An arginine on one of the target's loops reached toward the nanobody, offering a positive charge and hydrogen bond donors at the end of a long side chain. Beside it lay the rest of the site, a stretch of strands and loops mixing aromatic and polar residues. The target was an SCP2 sterol-binding domain-containing protein from Sporolactobacillaceae. Every structure and binding outcome here came from computation, and none was measured in an assay.

The target sequence: MLKETSESFVQVLLQKPVLQPLYKNRHFTLQLNDTKDTVWISFKDGDCSLLNERPNQIDVYISGEEEQIKALINGKERLMTLEKEGRLRVDGPGRHLLALESLFLLTKGDSRPLYDQT

The starting nanobody: EVQLLESGGGLVQPGGSLRLSCAASGRTSSFLDMAWFRQAPGKERELVSEIQPGGSTKYADSVKGRFTISRDNSKNTLYLQMNSLKPEDTAVYYCNAQSFEGSRFYDYWGQGTLVTVSS

Predicted starting complex, target first:
């Protein structure tokens, strides 16, 4: 479930090379937790991948109930909104959080425009 | 304040067994993931095994089938049962536990316990 949603995000992102400028110069690892499962997503050298093992270094942590994390990943709610409303807990550098917010909004696996409105 | 203390390391012959324990002290809050890492001399620290809050476990290929991770929530303790030990298992083993407290993520590490597998 969390893993499946995260895999879909990575697959969709990789199918949209126009989005690569949003992360190509960034090197960081994201940990996503719900109360039962954990996944890791690595952004490195213009690539994005779901990690099979916990990495040695993690830069961004996002934790919350399954439904809230799915709303984030599927681009239904903004990361900063979810955090401000106490629906997710977030810790990490602001630059990476802003990039993640944009990436989650723009990679929805549907016909939405590549340039999400701000 | 959470502190992790590993125990159960020592010298064992190849083929032997050890059971590592990691006790958490201080404020007891729900942990997210808990894990064992190890570091051999001159090598990078590597994940040995992890156990997620939902009970899912994962093992490094090199220990799969020989090591078993478990946790005892009533004692707030993490375990690693190590069977069929090999010289390449020689390392300092570290306990790791994660939690969110408020808006801050904490990644707790123990001081390590030495395991030496040698004839």
């Amino acid at each position: 479930m969390l893993k499946e949603t995260s895999e879909s995000f990575v697959q969709v992102l990789l199918q949209k090379p126009v989005l690569q400028p949003l992360y190509k110069n960034r090197h960081f690892t994201l940990q996503l937790n719900d109360t039962k499962d954990t996944v890791w997503i690595s952004f490195k050298d213009g690539d994005c991948s779901l990690l099979n093992e916990r990495p040695n270094q993690i830069d961004v942590y996002i934790s919350g109930e399954e439904e809230q994390i799915k709303a984030l990943i599927n681009g239904k709610e903004r990361l900063m909104t979810l955090e401000k409303e106490g629906r997710l807990r977030v810790d990490g550098p602001g630059r990476h959080l802003l990039a993640l917010e944009s990436l989650f909004l723009l990679t929805k696996g549907d016909s939405r425009p590549l340039y999400d409105q701000t | 304040e959470v502190q992790l203390l590993e125990s159960g390391g020592g010298l064992v012959q190849p083929g032997g067994s050890l059971r590592l324990s990691c006790a958490a002290s201080g404020r007891t809050s729900s942990f997210l993931d808990m894990a064992w890492f190890r570091q051999a001399p001159g090598k990078e620290r590597e994940l040995v095994s992890e156990i997620q809050p939902g009970g899912s476990t994962k093992y490094a290929d090199s220990v799969k089938g020989r090591f078993t991770i478990s946790r005892d929530n009533s004692k707030n303790t993490l375990y690693l049962q190590m069977n069929s030990l090999k010289p390449e298992d020689t390392a300092v083993y570290y306990c790791n536990a994660q939690s969110f407290e408020g808006s801050r993520f904490y990644d707790y590490w123990g001081q390590g316990t030495l395991v030496t597998v040698s004839s």

Numbering runs sequentially along each chain, without an antibody scheme. That arginine, the target's Arg54, met the binder's Phe37, Asn96 and Asp107. The binder's CDR3 loop lay across target strands, while CDR1 and CDR2 reached the region around the target's Thr38 and Trp40. Each mutant was built on the current lead, initially this starting design, and compared with it.

The first swap was Phe105Ala in CDR3. The binder's phenylalanine had packed against the target's Tyr61 and Asp91, with its backbone hydrogen bonded to Asp91. In terms of predicted binding, this was neither a gain nor a loss, and the lead stayed. Alanine kept those contacts, suggesting the ring was dispensable. Elsewhere, the binder's Asp107 gained a hydrogen bond to target Tyr61, while its Phe100 lost one to target Arg89.

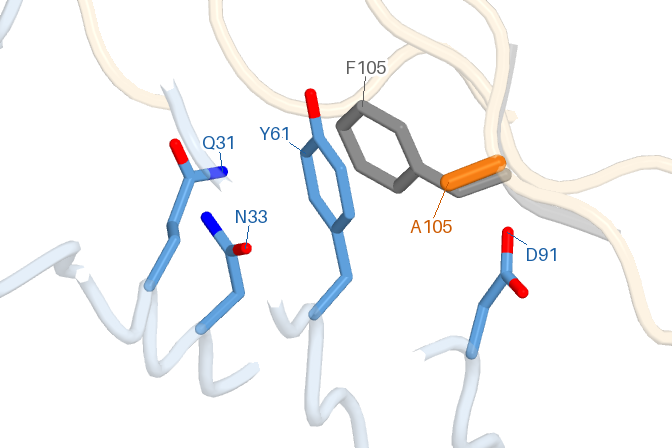
Phe105Ala near target Tyr61 and Asp91, with the old side chain in gray, the new one in orange and target residues in blue. Dashes in these pictures mark polar contacts in a single prediction; a bond that most other predictions lack is treated as absent in the text.

The next mutant combined Phe100Asn and Phe105Asp. The binder's Phe100, also in CDR3, had rested on a target patch of Tyr61, Ser63, Arg89, Val90 and Asp91, next to Phe105. Honestly, the prediction looked like a big step backward. No reliable pose emerged. Lost packing or a new negative charge near the target's Asp91 could have been responsible, but the swaps could not be separated.

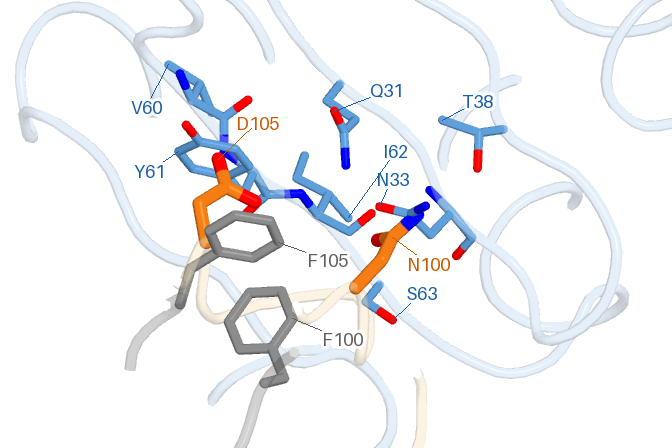
Phe100Asn and Phe105Asp laid onto the earlier pose, with target residues including Tyr61 and Ser63.

Phe105Trp enlarged the binder's ring beside the target's Tyr61 and Asp91. This variant was predicted to engage the target far less strongly than the current lead, and its placement was uncertain. Since alanine had been tolerated, the likely trouble was too little room for tryptophan's fused rings.

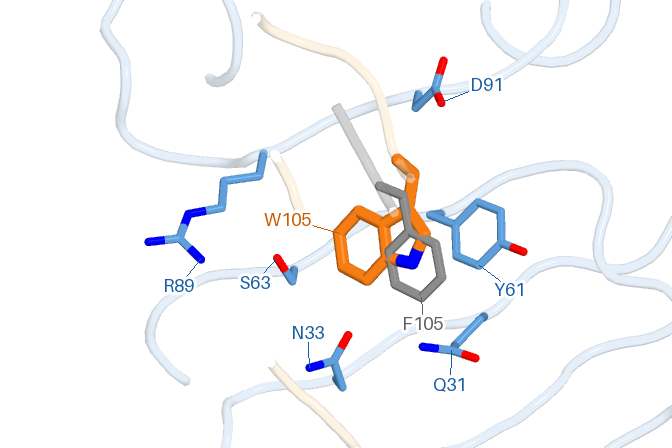
Phe105Trp with target Tyr61, Arg89 and Asp91.

Gly54Glu added a charged side chain in CDR2, where the binder's glycine had only grazed the target's Thr35 and Lys36. With this swap, engagement was expected to be impaired. The mutant had no dependable pose. Glutamate might have paired with the lysine, but glycine allows close approaches and unusual backbone angles, which perhaps mattered more.

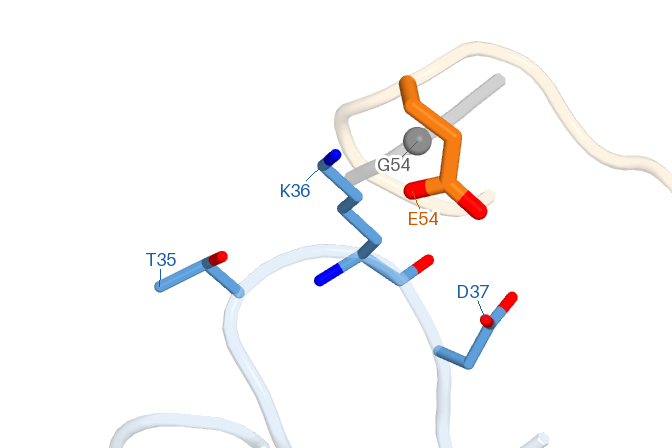
Gly54Glu laid onto the earlier pose, beside target Thr35, Lys36 and Asp37.

Phe105Tyr added just a hydroxyl to the binder's ring that packed against target Tyr61 and Asp91. Versus the current lead, it was probably the weaker binder in the model, and its position on the target was unresolved. Together with the alanine and tryptophan results, this suggested a spot where the side chain could shrink but not comfortably grow.

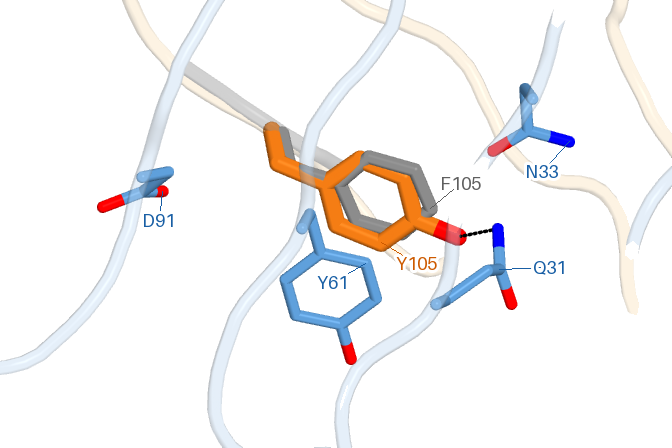
Phe105Tyr with target Gln31, Asn33, Tyr61 and Asp91.

Gln52Met changed a CDR2 residue that had leaned against the target's Asp37. The predicted binding outlook was negative, and no trustworthy pose came with it. Methionine has roughly glutamine's reach but lacks its hydrogen bonding amide, so it may have been a poor neighbor for this polar loop.

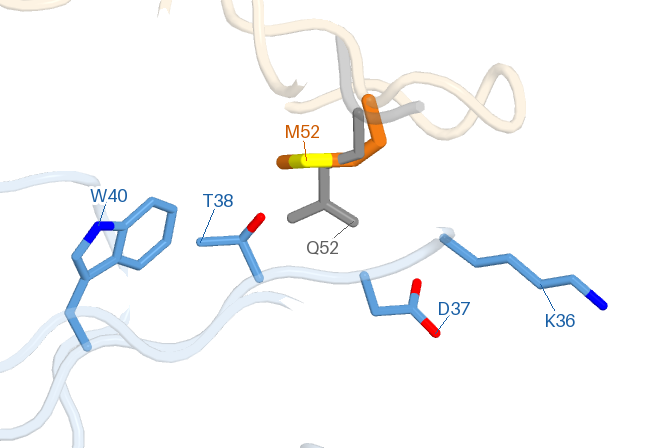
Gln52Met laid onto the earlier pose, near target Lys36, Asp37, Thr38 and Trp40.

Ala35Tyr put a large ring in CDR1, where alanine had just brushed the target's Arg54. For modelled binding, it was about level with the current lead and was not kept. Tyrosine did pack against the arginine, as aromatic rings often do. However, the binder's Glu50 lost its packing with target Trp40, and its Phe100 lost the backbone hydrogen bond to target Arg89. Gains and losses may have cancelled.

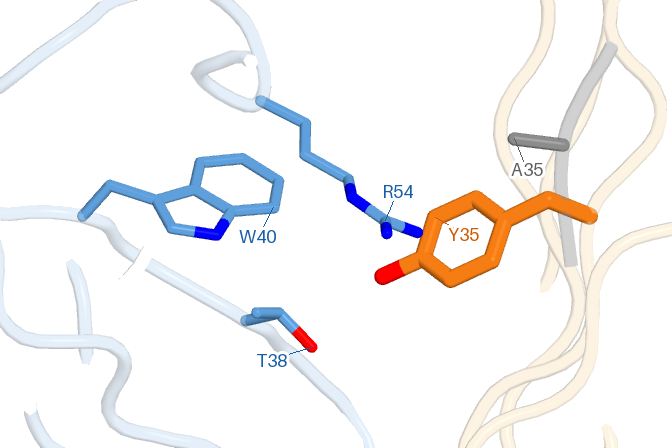
Ala35Tyr with target Thr38, Trp40 and Arg54.

Gln52Arg and Gln98Glu came together. The binder's Gln52 had touched target Asp37, and its Gln98, in CDR3, had hydrogen bonded to target Gln31. In the prediction, this mutant looked like a major setback, with no convincing pose. Arginine may have been too long, or glutamate may have missed the amide's ability to donate a hydrogen bond. Neither swap could be blamed individually.

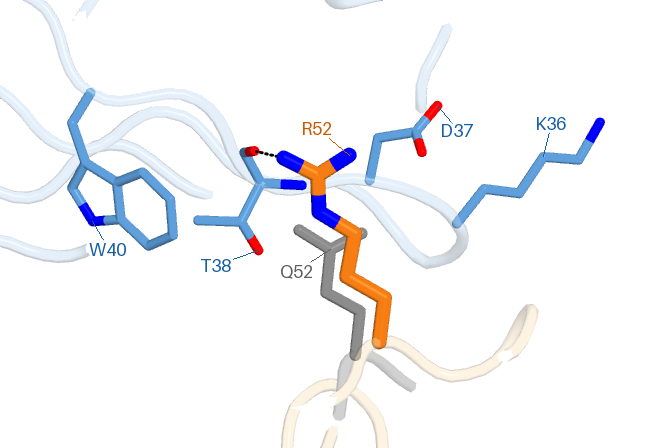
Gln52Arg with target Lys36, Asp37, Thr38 and Trp40.

Another pair was Phe100Asn with Arg104Tyr. The binder's Phe100 had covered the patch around target Tyr61, while its Arg104, further along CDR3, had skimmed target Asp91. The variant engaged the target much less strongly in the model and could not be placed with confidence. Both mutants carrying Asn100 had now fared badly, casting suspicion on that swap without isolating it.

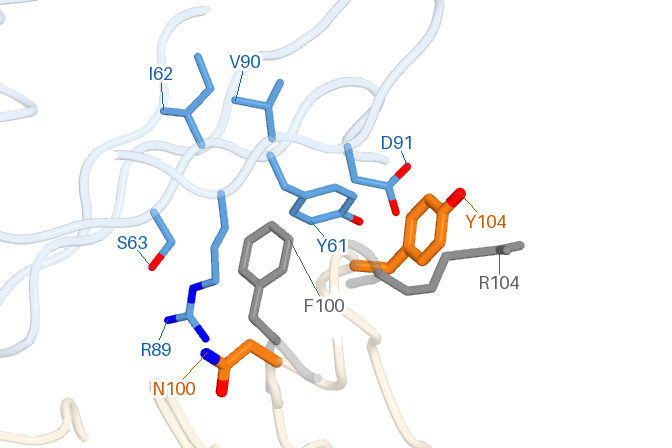
Phe100Asn and Arg104Tyr laid onto the earlier pose, near target Tyr61, Ser63, Arg89 and Asp91.

Phe100Gln changed only the binder's ring on the patch spanning target Tyr61, Val90 and their neighbors. If the binder took on this swap, the prediction was that engagement would be severely impaired. Again the pose was unreliable. Position 100 clearly mattered by itself, probably because a flexible amide could not replace a broad, flat packing surface.

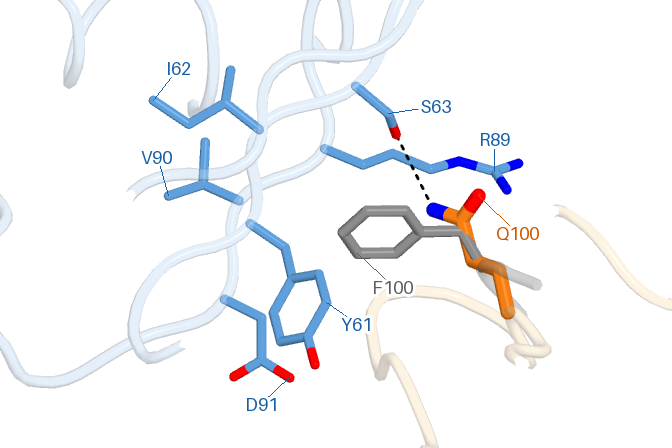
Phe100Gln with target Tyr61, Ser63, Arg89, Val90 and Asp91.

Phe100Trp and Arg104Ser replaced that same binder ring and the arginine that lightly touched target Asp91. Versus the current lead, this was predicted to be the stronger binder, and it became the new lead with both swaps. Tryptophan covered the same target patch and hydrogen bonded to Ser63 there, while the backbone bond to target Arg89 was no longer seen. The binder's Ser104 still only skimmed Asp91. A larger ring with a hydrogen bond donor was a plausible explanation, though the credit belonged to the pair.

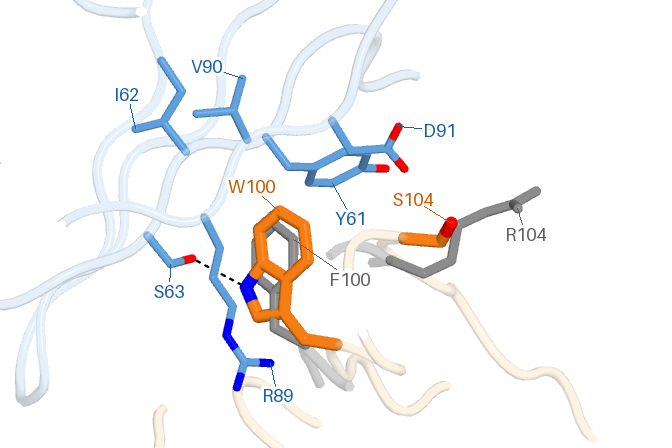
Phe100Trp and Arg104Ser with target Tyr61, Ser63, Arg89, Val90 and Asp91.

Leu32Phe enlarged a CDR1 residue that had made only glancing contact with the target's Ser63. The computed outlook for binding was unfavorable. Phenylalanine packed against target Asn33 and Ser63, but the binder's Glu50 stopped packing against target Arg54. The extra bulk may have nudged the nanobody out of its preferred seat.

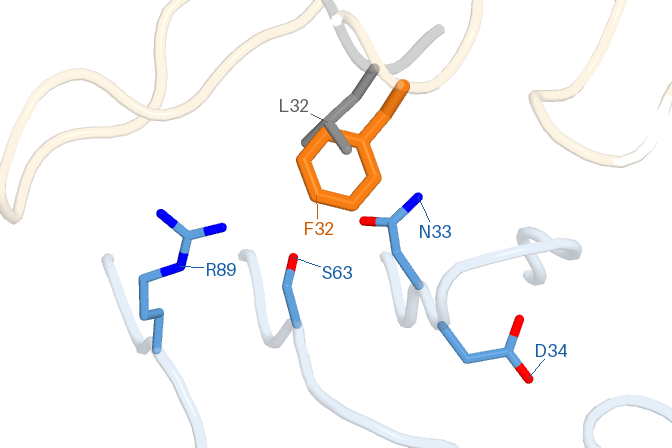
Leu32Phe with target Asn33, Asp34, Ser63 and Arg89.

Trp100Leu replaced the binder's tryptophan, which covered the Tyr61 patch and bonded to target Ser63. In terms of predicted binding, it was a large step backward from the current lead, leaving no credible pose. Leucine is hydrophobic too, so greasiness alone seemed insufficient. Like the glutamine result, this pointed to a need for an aromatic face.

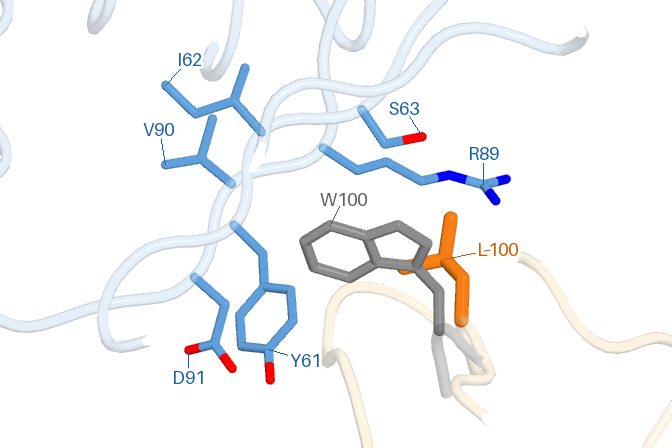
Trp100Leu with target Tyr61, Ser63, Arg89, Val90 and Asp91.

Asp33Asn removed a negative charge from a CDR1 residue that had packed against and hydrogen bonded to the target's Thr38. The mutant looked like an improvement in the prediction and took over as lead. The new asparagine bonded to both Thr38 and Asn33 of the target, and the binder's Glu50 gained a salt bridge with target Arg54. An amide can donate as well as accept hydrogen bonds, which likely suited these neutral polar partners.

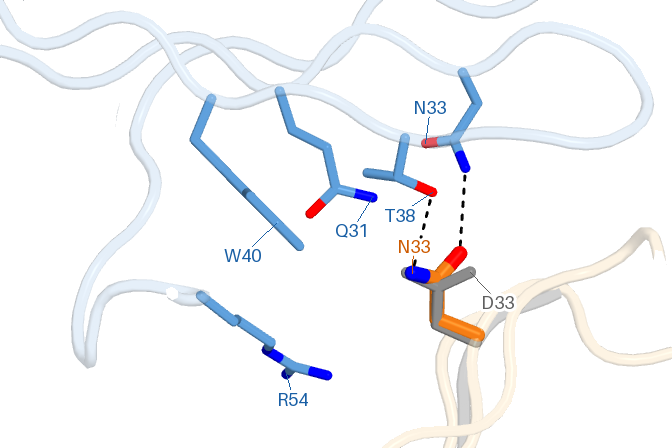
Binder Asp33Asn with target Gln31, Asn33, Thr38, Trp40 and Arg54.

Gln52Asn shortened the CDR2 side chain, which by then rested against the target's Thr38. This variant was modelled as engaging less strongly than the current lead. Asparagine bonded to the backbone of target Lys36, but the binder's Gly54 lost its own backbone bond to that residue, and its Asp107 lost the bond to target Tyr61. The shorter amide may have disturbed how the two loops met.

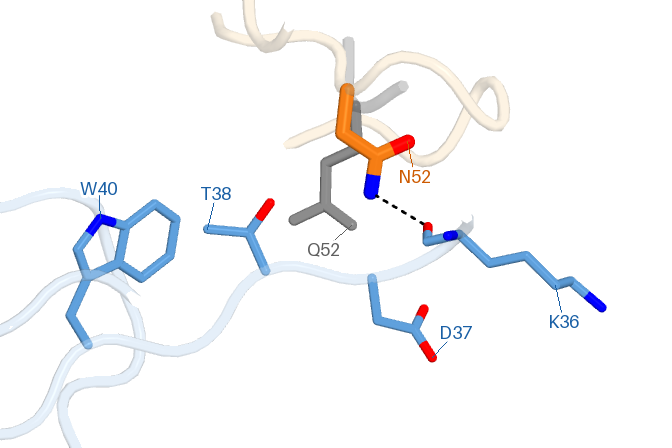
Gln52Asn with target Lys36, Asp37, Thr38 and Trp40.

Ser99Ala removed a hydroxyl from a CDR3 residue with no lasting target contact. With this swap, engagement was expected to be enhanced, and it was carried forward into the new lead. Alanine made no steady contact either, so the contacts did not explain the gain. An effect on the loop holding the binder's Trp100 was one possibility.

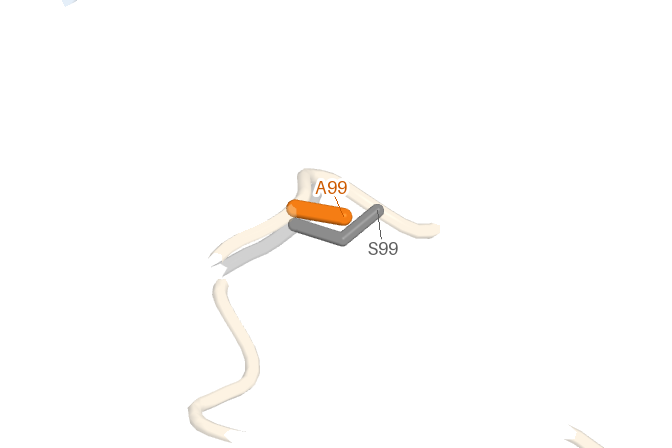
Ser99Ala, with no target residue close enough to be drawn.

Gln52Asn was then tried on this updated lead, where the binder's glutamine both packed against target Thr38 and hydrogen bonded to its backbone. By the prediction, the variant was again the weaker binder. As before, asparagine bonded to the backbone of target Lys36, and the binder's Gly54 lost its bond there. Alongside the methionine result, this suggested that both glutamine's length and its amide counted.

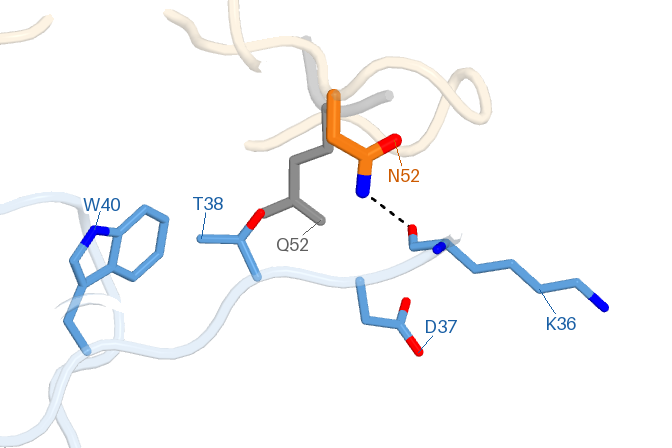
Gln52Asn on the updated lead, with target Lys36, Asp37, Thr38 and Trp40.

Glu101Asp shortened another CDR3 residue that had no steady hold on the target, keeping its charge. The predicted outlook was strongly negative. Aspartate formed no lasting contact, yet the binder's neighboring Trp100 lost its packing with target Tyr61 and Ser63, along with the hydrogen bond to Ser63. The binder's Phe105 moved against target Ser63 and Arg89. This small swap had apparently rearranged the loop and displaced its anchor.

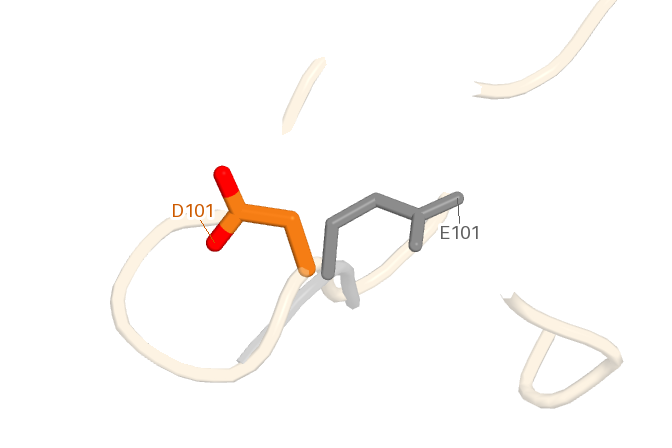
Glu101Asp, with no target residue near enough to appear.

Leu32Ala trimmed the CDR1 leucine that grazed the target's Ser63. For computed binding, it was a steep drop from the current lead. Alanine had no steady target contact, and the binder's Gln52 picked up packing with target Asp37, neither of which explained so large a loss. Since phenylalanine had also done worse, leucine may have been the size needed to brace the binder's own loops.

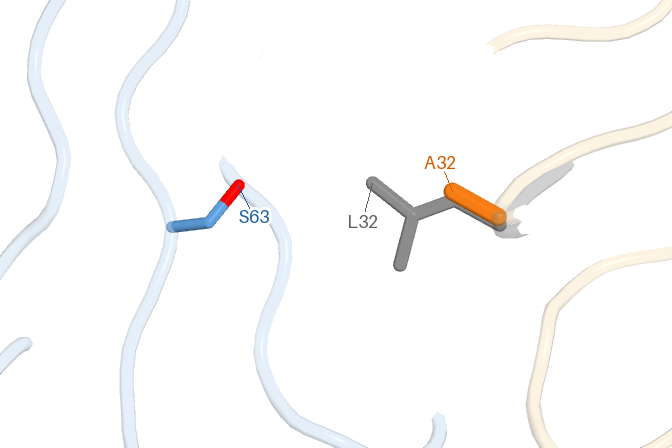
Leu32Ala beside target Ser63.

The best design overall was the lead carrying Asp33Asn, Ser99Ala, Phe100Trp and Arg104Ser. Its predicted binding was far better than the starting nanobody's, although the modelled interface was only moderately confident.

The final sequence: EVQLLESGGGLVQPGGSLRLSCAASGRTSSFLNMAWFRQAPGKERELVSEIQPGGSTKYADSVKGRFTISRDNSKNTLYLQMNSLKPEDTAVYYCNAQAWEGSSFYDYWGQGTLVTVSS

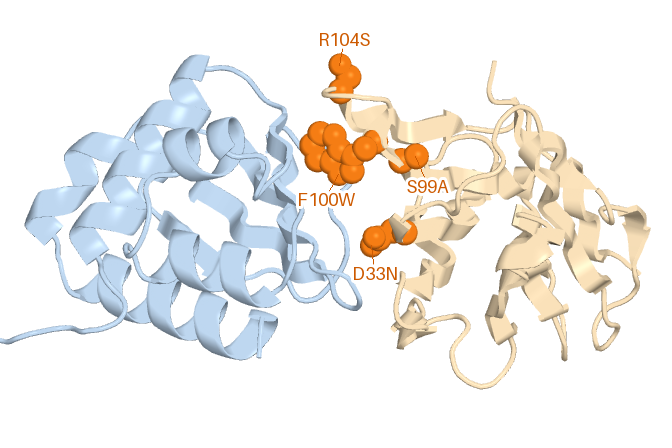
The whole final complex, with the target in pale blue, the binder in pale orange and the side chains changed from the start as orange spheres.

For this target, the predictions favored a broad aromatic side chain at binder position 100, lying on the target's Tyr61, Ser63, Arg89, Val90 and Asp91. Tryptophan, paired with Ser104, did best. Binder position 105 supplied a backbone bond to target Asp91 and accepted phenylalanine or alanine. Neutral amides suited the polar part of the site: asparagine at binder position 33 for target Asn33 and Thr38, and glutamine at 52 for target Thr38. The binder's Gln98 also bonded to target Gln31, though it was never changed alone.

The target's Arg54 was held by salt bridges from the binder's Glu50 and Asp107, a hydrogen bond from its Asn96 and packing from its Phe37, none of which was swapped. The predictions also favored keeping the binder's Gly54 against the backbone of target Lys36, along with binder Leu32, Ala99 and Glu101, which hardly touched the target but may have shaped the loops. They argued against nonaromatic residues at binder position 100, anything larger than phenylalanine at 105, a shorter or nonpolar side chain at 52, and assuming that a residue with few contacts was free to change.